# Shaping a nanobody against a Deinococcus DUF2726 protein

Our target is a protein from Deinococcus that contains DUF2726, a domain of unknown function. The site lies toward the end of its chain, where a strand leads through a short loop into a helix.

Here is the target sequence, which may cover only part of the protein: MTARRSPVLREPVAHLEPDLPAAERGLATPTVPEHLDVAVKLCFFSRSEDRFFRTLEQALPAGYRVFPNVRLNDVFVITAPPPQRRGTYARLRDKHVDFLIVVLPEHRPVAALELDGRSHDNNQQQHRDAVKDRAFQCAGLPLLRVRAEETHTPASLQALLWPHLHPTEEALAHA

And here is the nanobody we start from: EVQLVESGGGVVQPGGSLRLSCVASRITIRSLTMAWYRQTPGNQRDWLATISGDGVTFYADSVKGRFTVSRDNAKNTVYLQMNSLRPEDTALYYCRDDNNGYWGQGTLVTVSS

Numbering runs sequentially along each chain, with no antibody scheme. Every structure and outcome you will meet is a model's prediction, untested by experiment.

At the start, nanobody framework residues Q44, R45 and D46 hydrogen-bond to the target loop from A148 to T151, and W103 rests against its E150. The nanobody's W47, T50, V56, F58 and D98 cover a largely nonpolar helical face made of target A155, S156, A159, L160 and W162. From CDR3, R96 reaches the strand, bonding to the backbone of target R145.

We make each mutation in the nanobody, on the best sequence so far, which we call the working design, and compare the two.

## F58->R

We begin in CDR2 with F58->R. The phenylalanine lies against A159 and W162 on the target helix.

The mutation is predicted to be strongly deleterious, and the model cannot place the nanobody with any certainty. A flexible, charged arginine is probably a poor substitute for a flat, nonpolar ring on this surface. We keep F58.

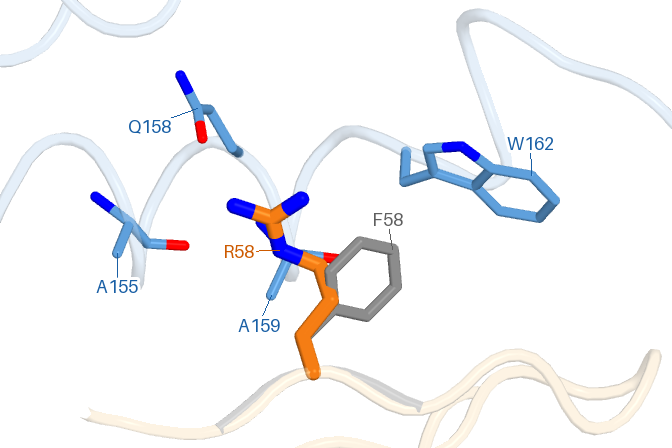
F58->R laid onto the earlier pose near target A159 and W162, with the old side chain gray, the new one orange and target residues blue. Throughout, dashed lines are the polar contacts of just the one model drawn; a bond that most other predictions lack is treated as absent in the text.

## V56->W

Nearby, V56 also leans on target W162. The mutation V56->W replaces it with a large aromatic group.

This design is a much poorer predicted binder. The tryptophan still meets W162 but finds no new partner. Its bulk may be hard to accommodate, though the contacts alone do not explain the loss.

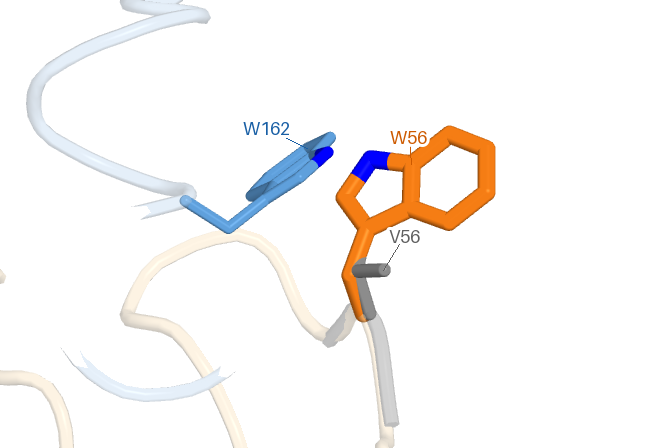
V56->W beside target W162.

## N99->G

In CDR3, N99 only grazes target L143, L144 and H164. With N99->G, we remove its side chain.

The calculation strongly disfavors this, and no reliable binding arrangement emerges. Such light contacts hardly account for so large an effect, so asparagine may be helping to hold the loop in shape. N99 stays.

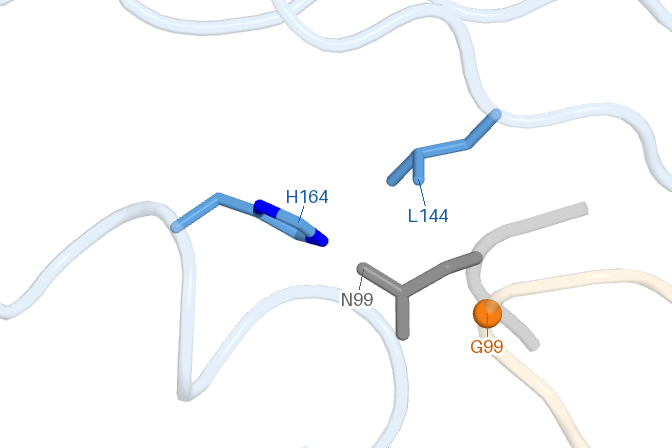
N99->G with target L144 and H164.

## G101->S

Further along CDR3, G101 has no lasting contact with the target. G101->S gives it a small polar side chain.

We get a better predicted binder. S101 hydrogen-bonds to the backbone of target R145, the residue that the nanobody's R96 already holds. Exposed backbone on a strand is a natural partner for a hydroxyl, and serine seems small enough to reach it without crowding. We carry G101->S into the working design.

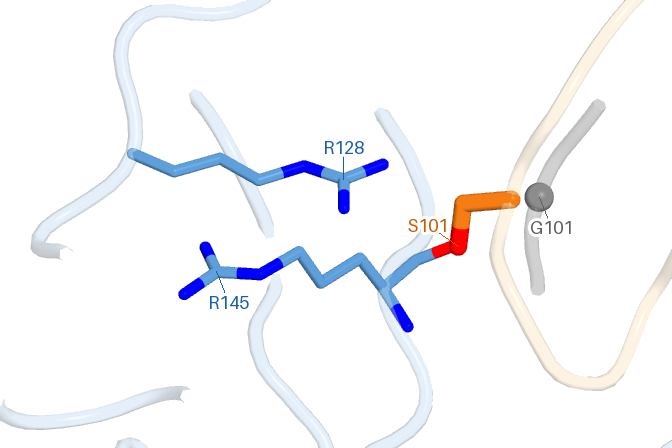
G101->S near target R128 and R145.

## D98->F

D98 is an acidic CDR3 residue resting against nonpolar L160 of the target. D98->F offers that leucine an aromatic neighbor.

The change is predicted to be highly deleterious, leaving the nanobody's position uncertain. Matching nonpolar to nonpolar only helps if the group fits. The ring may be too large here, or the loop may need the aspartate for its own structure.

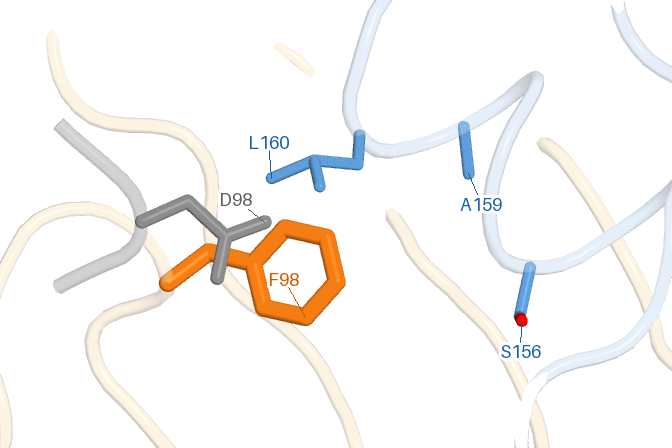
D98->F beside target S156, A159 and L160.

## N99->T

We return to N99, with its faint contacts to target L143, L144 and H164. N99->T keeps the position polar but branches the side chain close to the backbone.

The result is a far poorer predicted binder, and the threonine makes no persistent contact with the target. Since neither glycine nor threonine can stand in, asparagine's particular shape or hydrogen bonding probably matters, perhaps within CDR3 itself.

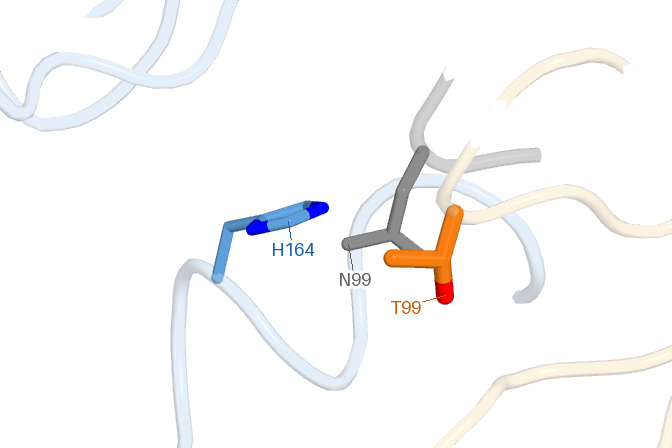
N99->T near target H164.

## Y102->F

Y102, at the end of CDR3, does not steadily touch the target. Y102->F takes away only its hydroxyl.

This mutation is predicted to be about neutral. The phenylalanine just brushes target Q125, and the hydroxyl appears to contribute little. The working design keeps its tyrosine.

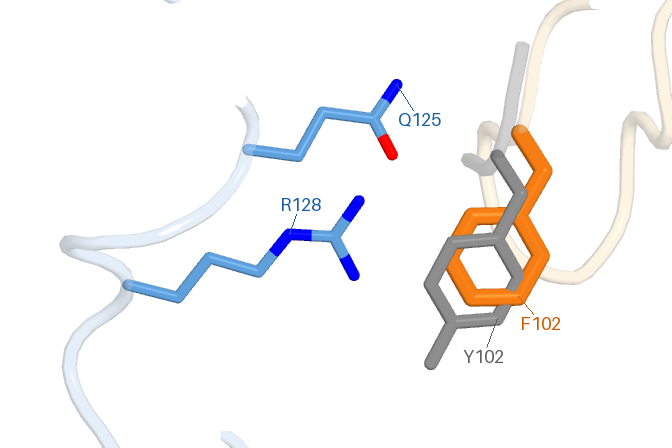
Y102->F with target Q125 and R128.

## L32->D

Over in CDR1, L32 likewise has no regular partner on the target. L32->D swaps a nonpolar side chain for a charged one.

The calculation disfavors the swap. Aspartate does not engage the target either, so the contacts offer no explanation. One possibility is that leucine supports the nanobody's own loop packing, and we leave it in place.

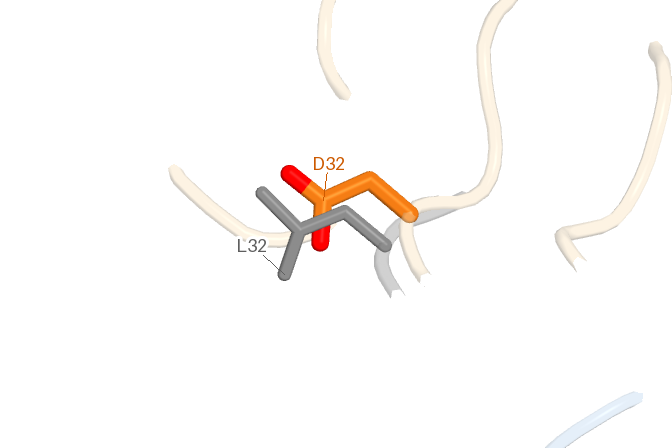
L32->D, with no target residue close enough to be drawn.

## T33->Y

Its neighbor T33 lightly touches target A159 and P163. T33->Y extends a much longer side chain from that position.

Here the predicted effect is severely deleterious, and the model settles on no trustworthy complex. With the target helix already within reach of a threonine, there is probably too little room for tyrosine.

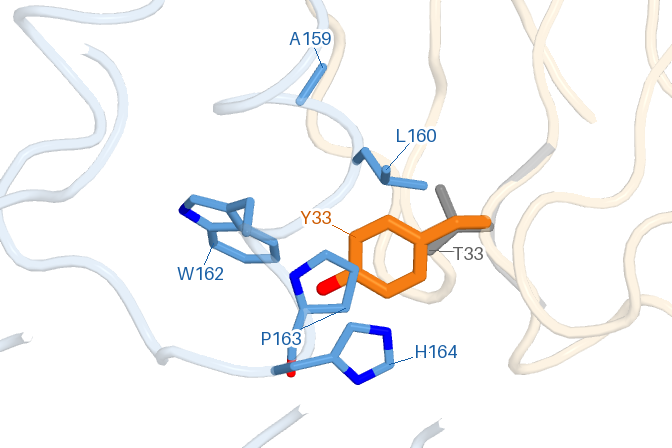
T33->Y laid onto the earlier pose, among target A159, L160, W162, P163 and H164.

## D54->K

Back in CDR2, D54 makes only glancing contact with target W162 in the working design. D54->K reverses its charge and lengthens it.

The calculation favors this design. K54 lies along target E170 and A173, and its backbone hydrogen-bonds to E170 and to the backbone of A175, the last residue of the chain. The nanobody's S52 gives up its contact with W162 and bonds to E170, as does the backbone of G53.

So CDR2 now holds the target's tail. Replacing a negative charge with a positive one plausibly lets the acidic E170 approach, although the modelled bonds from K54 use its backbone and include no salt bridge. D54->K joins G101->S in the working design.

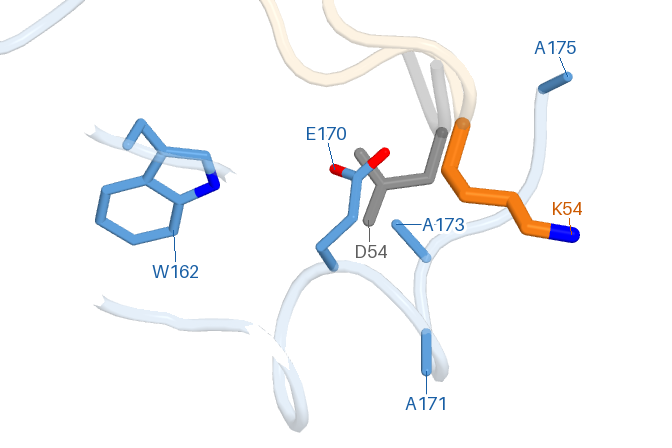
D54->K with target W162, E170, A171, A173 and A175.

## F58->Y

Now take F58 again, still seated on target A159 and W162. F58->Y keeps the ring and adds a hydroxyl.

That small addition is strongly disfavored by the calculation. The nanobody adopts a different pose, in which Y58 contacts target W162 and P163 and has left A159. The original seat seems to have no room, or no partner, for a polar tip.

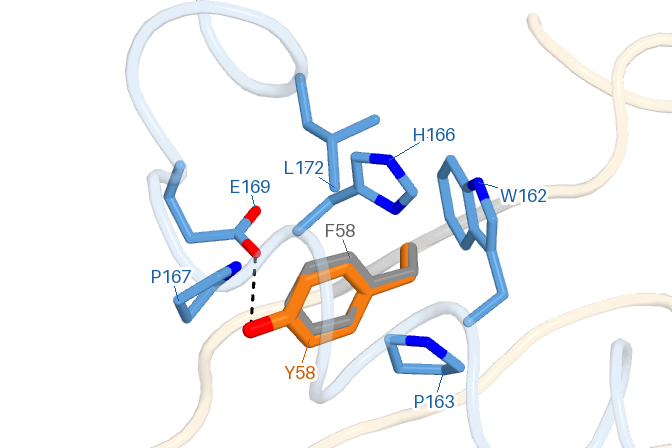
F58->Y near target W162 and P163, with the old binder laid onto the new pose.

## R96->K

R96 hydrogen-bonds to the backbone of target R145. R96->K preserves the positive charge on a shorter side chain.

The lysine design is a poorer predicted binder. K96 forms a salt bridge with target E150 in place of the backbone bond, and the nanobody's Q44 loses its bond to target T151. The new charge pair apparently does not repay those losses, which suggests that arginine's reach and hydrogen-bonding geometry matter here. We retain R96.

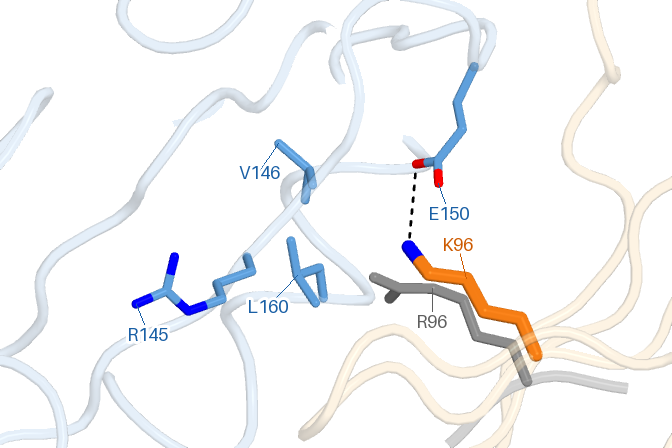
R96->K among target R145, V146, E150 and L160.

## T50->V

T50 of CDR2 sits against target A159. T50->V exchanges its hydroxyl for a methyl group, with little change in size.

Predicted binding is much poorer, and the nanobody shifts so that V50 meets target P163. New hydrogen bonds link T33 to target H164, and D98 and N99 to the backbone of target R145 and L143, respectively. Meanwhile, Q44 lets go of target E149 and E150.

Notice that gaining bonds need not improve a design. The threonine hydroxyl may help maintain the original alignment, though its contact with A159 does not tell us how. T50 stays.

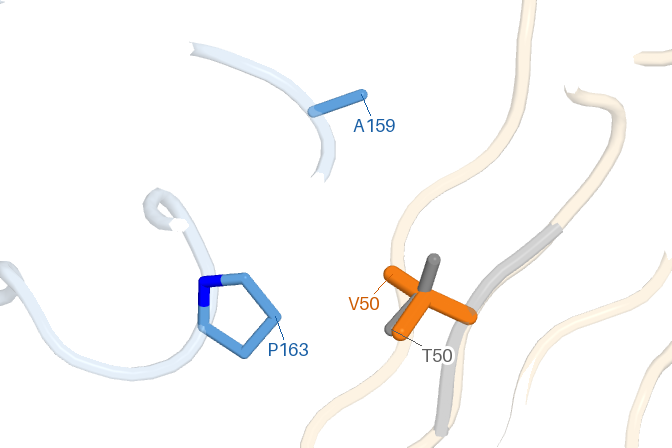
T50->V with target A159 and P163, the old binder laid onto the new pose.

## K54->L

K54 engages target E170, A173 and A175. K54->L puts an uncharged, branched side chain there.

This is predicted to be deleterious. Leucine keeps no stable hold on the target, and the nanobody's G53 loses its bond to E170. Leucine has the same backbone groups to offer, so lysine's charge or length is probably what brings the tail close enough to use them. K54 remains.

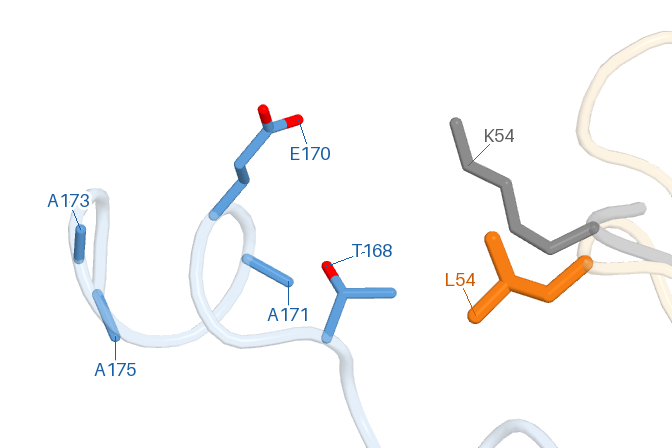
K54->L near target E170, A171, A173 and A175.

## F58->M

With F58->M, the ring on target A159 and W162 becomes a flexible but still nonpolar chain.

The calculation disfavors it by a wide margin. M58 keeps W162 but loses A159, and the pose slides. The nanobody's T33 now bonds to target H164 and T50 meets target P163, while Q44 releases target E149 and E150. This resembles the shift with T50->V, and suggests that position 58 needs phenylalanine's shape as well as its nonpolar character.

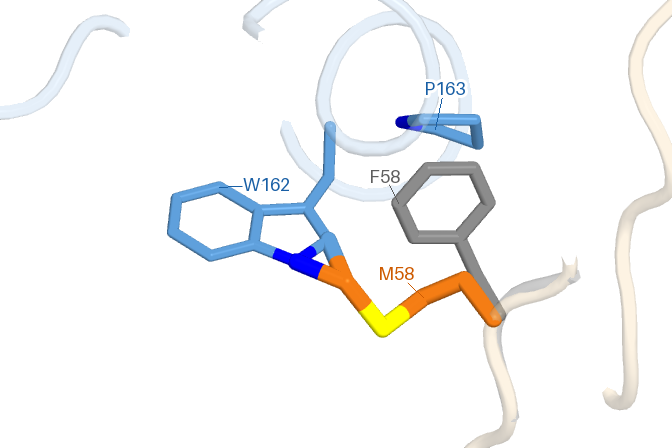
F58->M beside target W162 and P163, with the old binder laid onto the new pose.

## S101->D

S101 hydrogen-bonds to the backbone of target R145. S101->D places a negative charge near that arginine.

The design is a much poorer predicted binder, with no dependable pose. Serine's partner is the backbone, and a charged aspartate cannot donate a hydrogen bond as a hydroxyl can. Its extra size may also count against it.

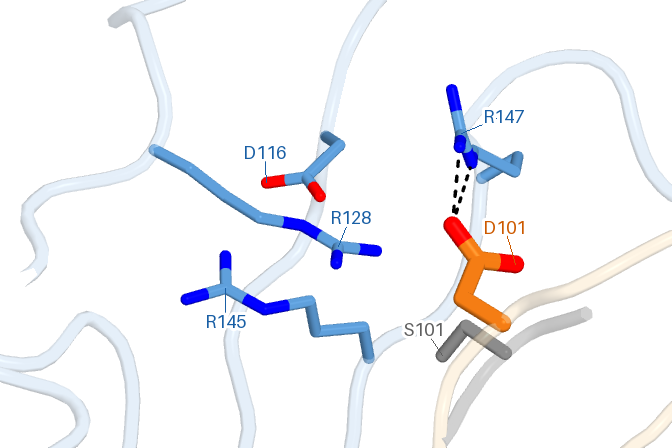
S101->D among target D116, R128, R145 and R147.

## S101->L

At the same position, S101->L replaces the serine bonded to target R145 with a larger, nonpolar residue.

This mutation is predicted to be strongly deleterious, and the model is unsure where the nanobody sits. Leucine's side chain cannot hydrogen-bond and may crowd the strand. Taken with glycine and aspartate, it points to a position suited to a small hydroxyl, so we keep serine.

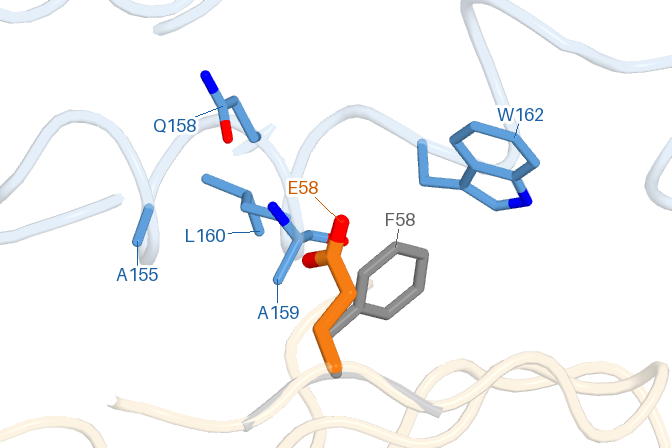
S101->L near target D116, Q126, R145, V146 and R147.

## F58->E

F58->E puts an acidic side chain where the phenyl ring meets target A159 and W162.

The calculation comes down heavily against it and yields no convincing placement. Burying a carboxylate on this nonpolar face is likely to be costly. As with arginine, tyrosine and methionine, the ring's fit seems to be lost, and F58 stays.

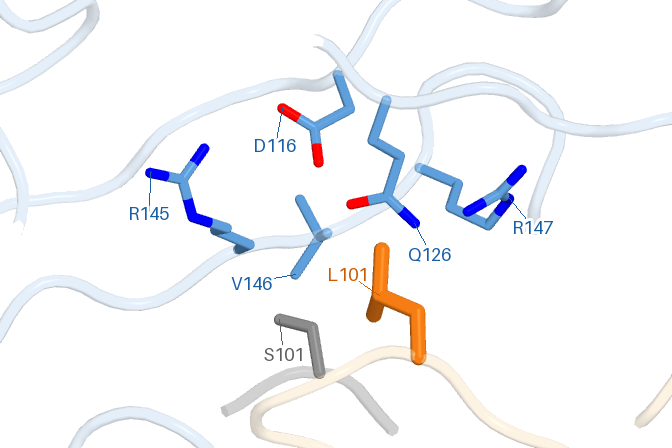
F58->E laid onto the earlier pose, near target A159, L160 and W162.

## The resulting nanobody

The best design overall is G101->S + D54->K. It is a far better predicted binder than the starting nanobody, and its interface is modelled with confidence.

Its sequence is: EVQLVESGGGVVQPGGSLRLSCVASRITIRSLTMAWYRQTPGNQRDWLATISGKGVTFYADSVKGRFTVSRDNAKNTVYLQMNSLRPEDTALYYCRDDNNSYWGQGTLVTVSS

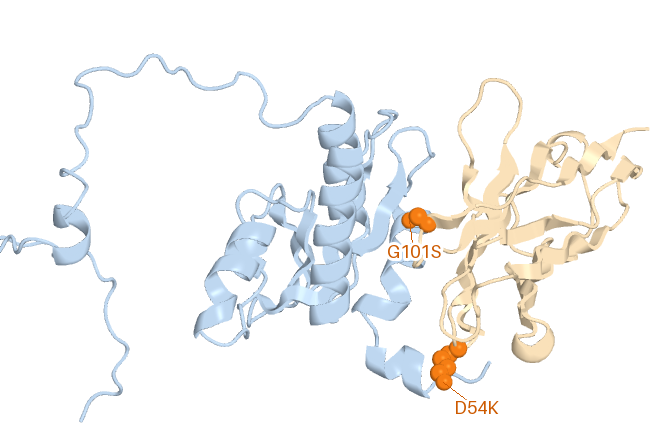
The whole final complex, with the target pale blue, the nanobody pale orange and the side chains from G101->S + D54->K as orange spheres.

## What this target wants from a binder

On the target helix, the predictions favor a close fit: phenylalanine at nanobody position 58 against A159 and W162, supported by compact T50, V56 and D98. Along the strand, they favor arginine at 96 and serine at 101, both bonding to the backbone of target R145. At the tail, they favor lysine at 54, with S52 and G53 helping to hold target E170.

The nanobody's Q44, R45, D46 and W103 hold the target loop from E149 to T151, and W47 covers the start of the helix. These framework residues are never varied here, so their role is inferred from contacts alone.

The calculations argue against large aromatics at nanobody positions 33, 56 and 98, and against aspartate or leucine at 101. They also disfavor seemingly conservative swaps at 50, 58 and 96. And they favor keeping L32 and N99, which touch the target little or not at all but may shape the loops that do.